Client: My target is the pyrimidine operon regulatory protein / uracil phosphoribosyltransferase from Betaproteobacteria. How does my 71-residue minibinder sit on it?

Target: MSSIDAEALYRALVEEIRAAYGASLAAADGVALAGIYSGGAWLAERLAKDLGAPHFGVVNVALHRDDYAKKGLHSQASPTSLPFGIEGRRILLIDDVLSTGRTVRAAINELYDYGRPAAIDFAVLADRGGREMPIAARFTGGMVDVAANEDLVLARRDDGTFGFTTEPRTH

Starting design: GRWRLIKVKMYRYRGEDGERYAKVAFIYRELDENGNPTPVSQSRLFTVDEEELEEVDRIVKELRREIKRQQ

Consultant: Nothing here is measured; structures and effects on binding are all model predictions. The binder's third strand pairs with a long target loop, with S41, S43, L45 and T47 making backbone hydrogen bonds to target L82, T80, Q76 and H74. Binder Y11, K23, A25 and L45 gather around target L63, while K7 and K9 form salt bridges with target D113.

Client: What does Y21→L do in the second strand?

Consultant: It is predicted to be tolerated, without gain, so the starting design remains the running best. The tyrosine rests against target A69, whereas leucine finds no lasting partner. Binder L45 also loses target Q76, apparently at little cost.

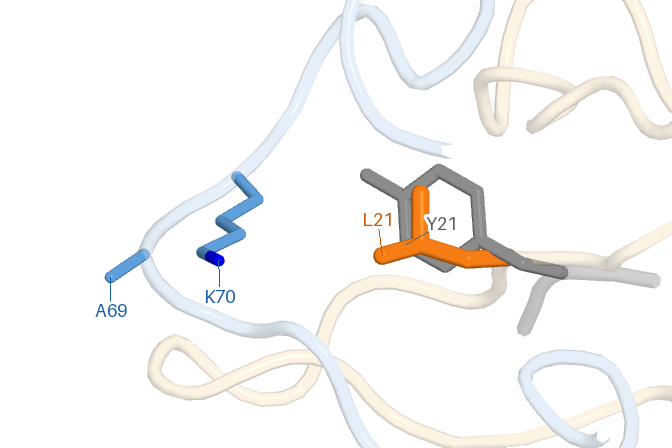
Y21→L near target A69 and K70, with the old side chain gray, the new one orange and target residues blue. Dashes in these pictures mark polar contacts in a single prediction; the discussion ignores those that don't recur across predictions.

Client: And R14→K in the first strand with T47→S in the third?

Consultant: Predicted affinity is about the same, and neither is kept. Position 14 has no stable target contact either way. Serine preserves threonine's backbone bond to target H74 and adds a hydrogen bond to target Q76, with no evident benefit.

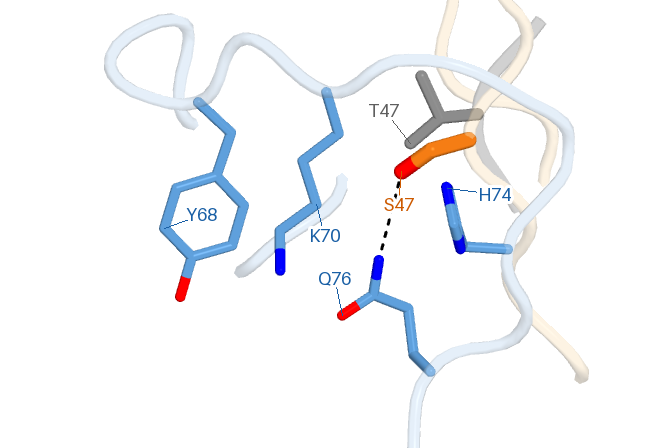
T47→S beside target Y68, K70, H74 and Q76.

Client: What about K7→Y, in the first strand, with Y21→Q?

Consultant: The pair is predicted to be very damaging. No reliable binding arrangement emerges, so the new contacts are unknown. Tyrosine cannot reproduce lysine's salt bridge to target D113, and glutamine replaces the ring lying on target A69, but their effects cannot be separated.

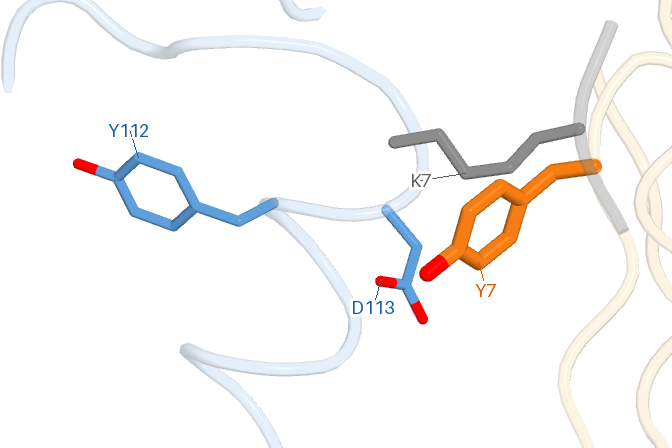
K7→Y near target Y112 and D113.

Client: How does R44→V fare in the third strand?

Consultant: It underperforms in silico, and the binder's placement becomes uncertain. The arginine has no persistent target partner, so contacts do not explain this.

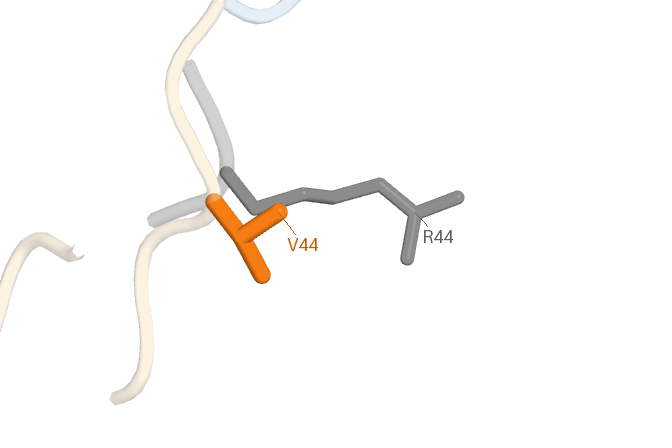
R44→V, with no target residue close enough to show.

Client: Suppose R14→K comes with L45→F?

Consultant: That is strongly disfavored by the calculation, with no dependable pose. L45 nestles against target L63 and Q76, where a phenyl ring may fit poorly. R14→K appeared in a tolerated pair, which casts suspicion on phenylalanine without isolating it.

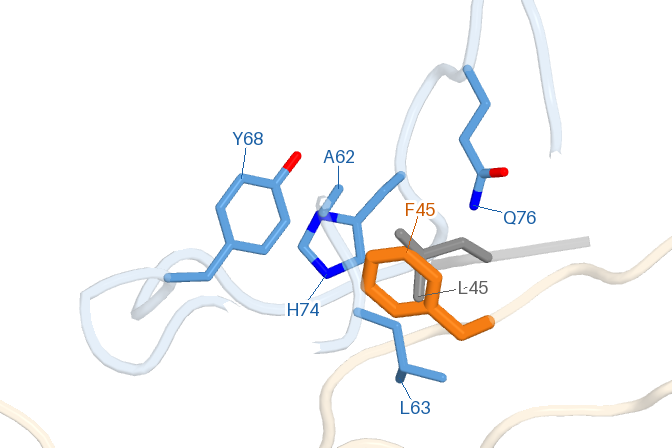
L45→F among target A62, L63, Y68, H74 and Q76.

Client: And T47→I alone?

Consultant: It is expected to hurt. Threonine bonds through its backbone to target H74; with isoleucine, the complex cannot be modelled confidently. Since serine was tolerated in an earlier pair, this position may prefer a small, polar side chain.

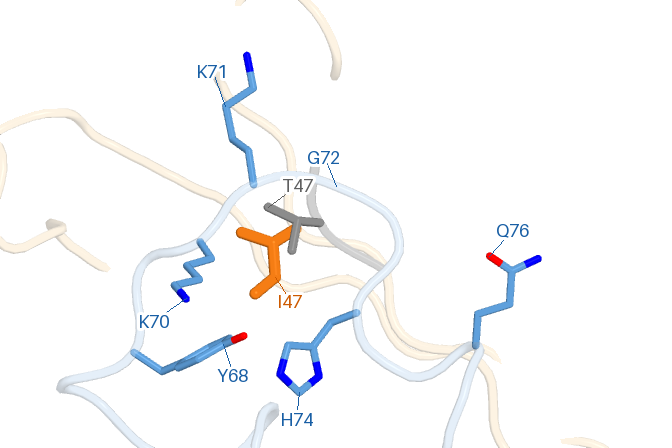
T47→I near target K70, K71, G72 and H74.

Client: What happens with G15→D in the first strand?

Consultant: It is predicted to be advantageous and becomes the running best. Glycine has no regular target contact, while aspartate supplies a negative charge that pairs with target K71. Nearby, binder Y13 gains a hydrogen bond to target L63's backbone and leans on target R65, and Y21 trades target A69 for a hydrogen bond to target D66. The benefit may come from both the salt bridge and this rearrangement.

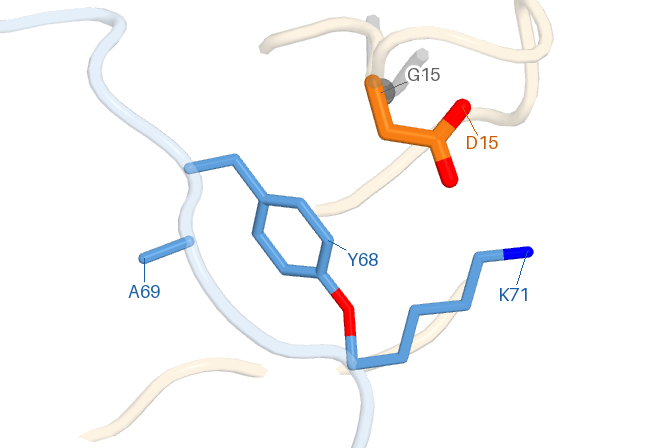
G15→D beside target Y68, A69 and K71.

Client: With D15 carried forward, what about K23→I in the second strand and Q42→F in the third?

Consultant: Predicted affinity is much lower, and the pose is unreliable. K23 normally lies against target L63, bonds to the backbone of target A62 and R65, and forms a salt bridge with target D67. Isoleucine cannot supply those polar interactions. Phenylalanine also replaces a polar neighbor of target S81, so either substitution could be responsible.

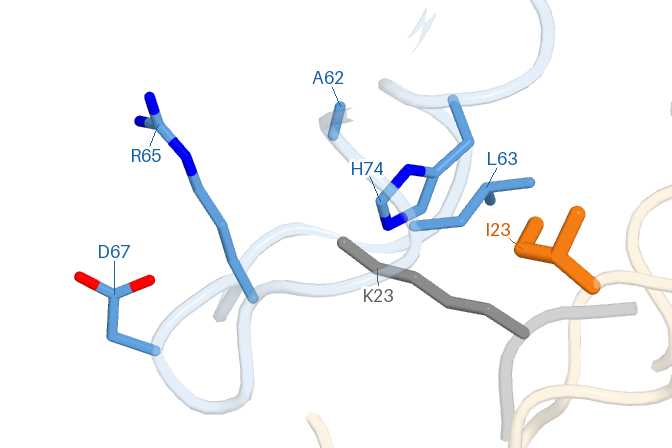
K23→I among target A62, L63, R65 and D67.

Client: How about L45→E?

Consultant: It is expected to hurt badly. Glutamate retains the backbone bond to target Q76 and contact with target L63, but loses leucine's packing against target A62 and Q76. Putting a charge beside nonpolar side chains probably carries a cost for shedding water.

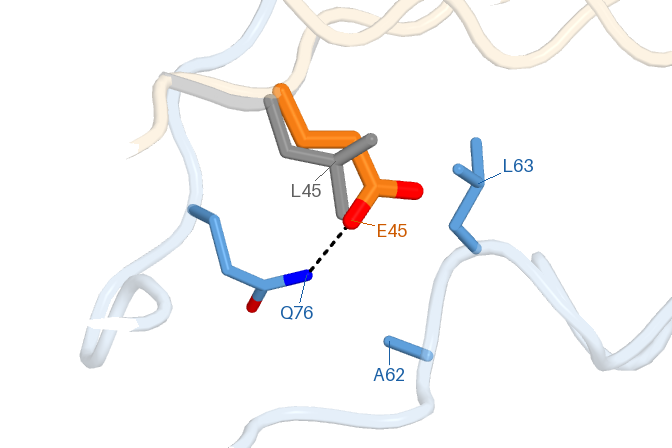
L45→E beside target A62, L63 and Q76.

Client: What does Y21→L do on this running best?

Consultant: Here it is disfavored by the calculation. Leucine cannot make tyrosine's hydrogen bond to target D66. Binder Y11 also loses target L63, and Y13 loses target L63 and R65. A substitution tolerated earlier seems to become costly once the tyrosine belongs to a wider network.

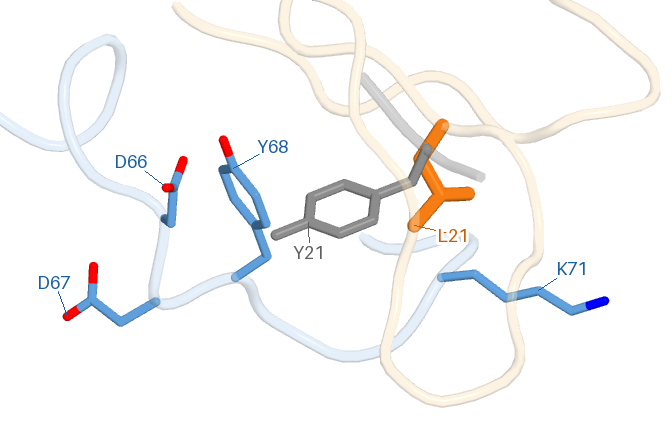
Y21→L near target D66, D67, Y68 and K71.

Client: And K9→I with Y11→R, both in the first strand?

Consultant: The pair outperforms the running best in silico and replaces it. Isoleucine keeps lysine's packing against target L63 and D113 without the salt bridge, and arginine lies against target L63 and H64 as tyrosine did. Binder K7 and K23 also lose their salt bridges, to target D113 and D67. Better nonpolar packing might outweigh those losses, but neither substitution can take the credit alone.

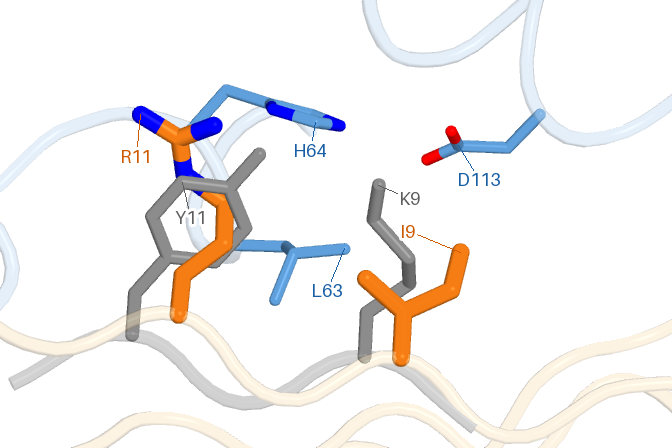
K9→I and Y11→R beside target L63, H64 and D113.

Client: Keeping I9, R11 and D15, what does Y13→F do on that strand?

Consultant: Predicted affinity is essentially unchanged, so Y13 stays. Without the hydroxyl, the ring still touches target D66 but loses target R65 and the bond to target L63's backbone. Binder R11 picks up a bond to that backbone, perhaps compensating.

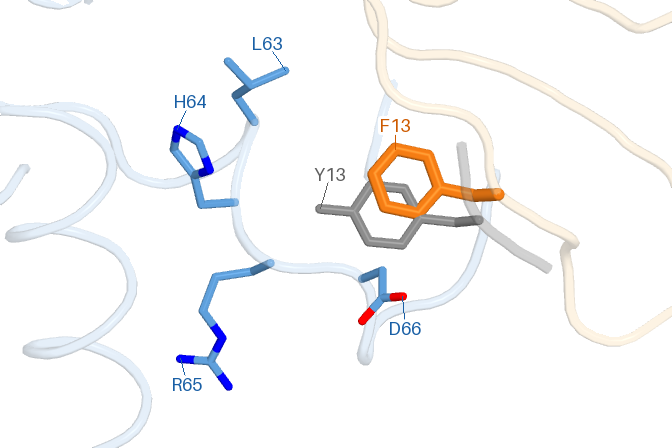
Y13→F near target L63, H64, R65 and D66.

Client: What about R44→V in this setting?

Consultant: It underperforms sharply in silico. Arginine only grazes target Q76 and P79, and valine makes no sustained contact. So small a difference hardly explains the result, though both trials of this substitution favor arginine.

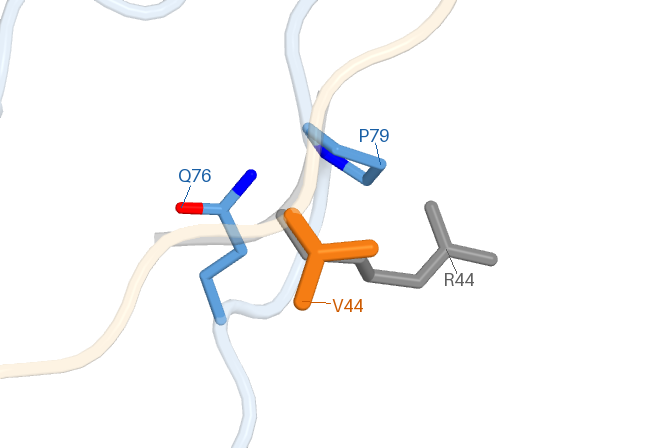
R44→V near target Q76 and P79.

Client: And Y21→F together with S43→A?

Consultant: They are predicted to be highly damaging. Each removes a hydroxyl. Phenylalanine loses the bond to target D66's backbone and merely brushes target Y68 and A69. Alanine keeps the backbone pairing with target T80 but loses serine's side-chain bond to it. Binder Y13 and K23 also let go of target R65, although R11 gains a bond to target L63. Either hydroxyl, or both, may matter.

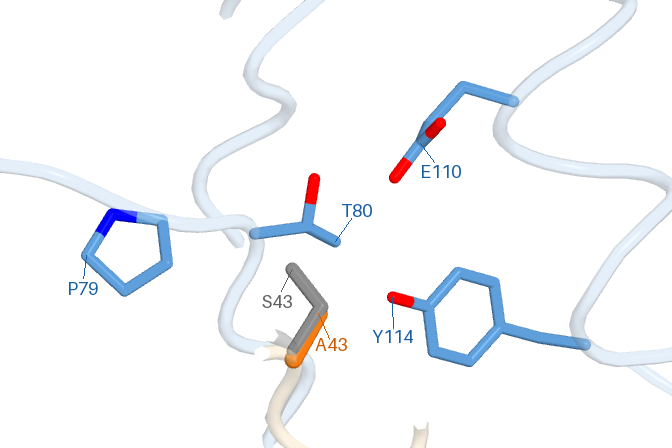
S43→A among target P79, T80, E110 and Y114.

Client: What does E62→A do in the binder's helix?

Consultant: The calculation strongly disfavors it. Neither residue holds a target contact, and binder I27 slipping off target D113 offers little explanation. An effect on the binder's own fold is possible, but speculative.

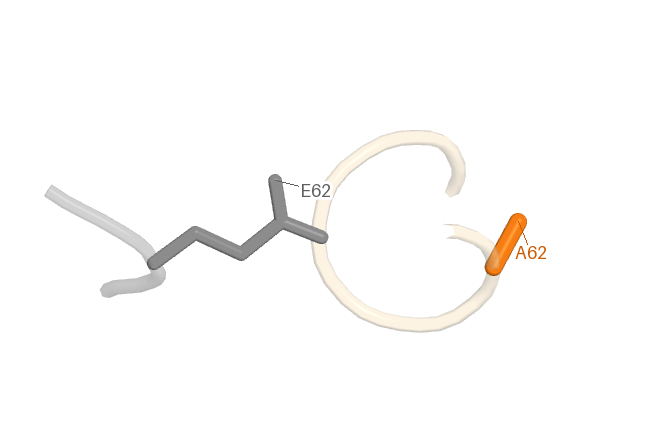
E62→A, with the old binder laid onto the new pose and no target residue close enough to show.

Client: How does a trial of K23→L with L45→N turn out?

Consultant: Predicted affinity is lower. Leucine at 23 touches target A62, L63 and H74 but gives up lysine's hydrogen bonds to the target backbone. Asparagine at 45 abandons target A62, L63 and Q76 and only skims target N60. Binder Y13 and I27 lose contacts too, while K7 regains its salt bridge to target D113. Lost bonding and lost packing could both contribute.

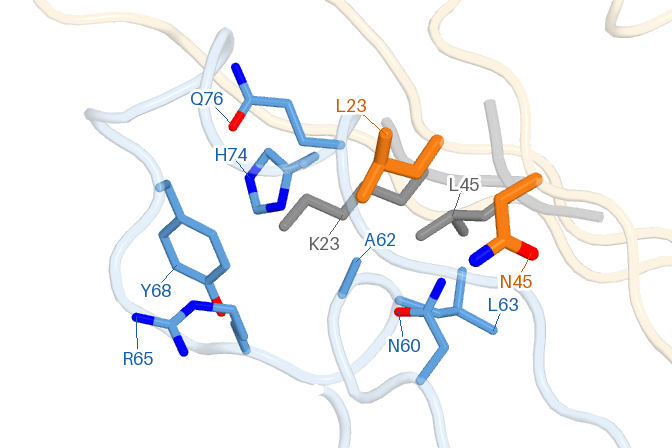
K23→L and L45→N near target N60, A62, L63, R65, H74 and Q76.

Client: And V40→M, in the loop before the third strand?

Consultant: It is expected to hurt greatly. Both side chains rest on target P83, so the contacts leave this unexplained. Compact, branched valine may support the entry into the strand better than flexible methionine.

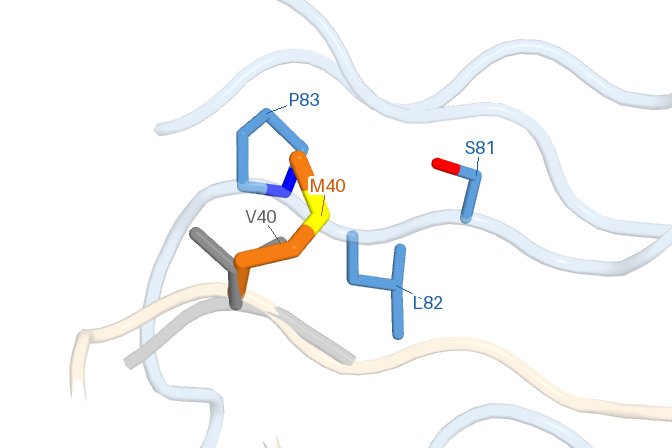
V40→M beside target S81, L82 and P83.

Client: Which design is best overall?

Consultant: The one carrying K9→I, Y11→R and G15→D, which far outperforms the start in silico and has a confidently predicted interface.

Final design: GRWRLIKVIMRRYRDEDGERYAKVAFIYRELDENGNPTPVSQSRLFTVDEEELEEVDRIVKELRREIKRQQ

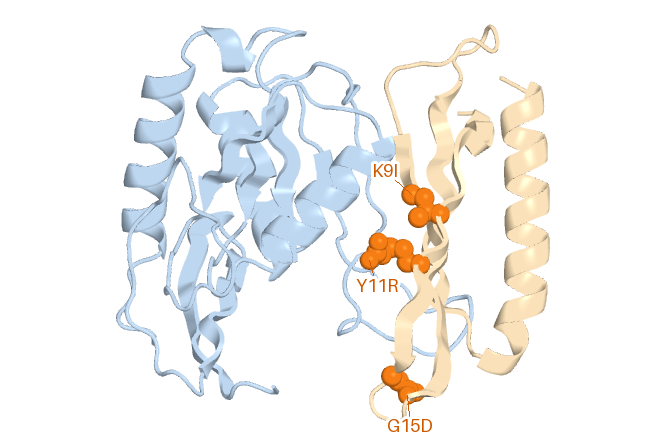
The final complex, with the target pale blue, the binder pale orange and the side chains from K9→I, Y11→R and G15→D as orange spheres.

Client: So what does this target want from a binder?

Consultant: The predictions favor a strand running along the target loop, with binder S41, S43 and L45 bonding to target L82, T80 and Q76, and compact V40 against target P83. Around target L63, they favor nonpolar I9, A25 and L45 alongside long R11 and K23, with the lysine also bonding to the target backbone. Binder K7 and I27 hold the target helix at D113. Tyrosine suits position 21, where it reaches target D66, while position 13 accepts either tyrosine or phenylalanine. Aspartate is favored over glycine at 15, although its salt bridge does not persist in the final model.

They argue against a negative charge at binder position 45, methionine at 40, isoleucine at 47, and leucine at 21 once D15 is present. Paired substitutions suggest, less firmly, avoiding nonpolar replacements for K23, phenylalanine or asparagine at 45, and losing the hydroxyls of Y21 and S43 together. They also favor keeping binder R44 and E62, however little these touch the target.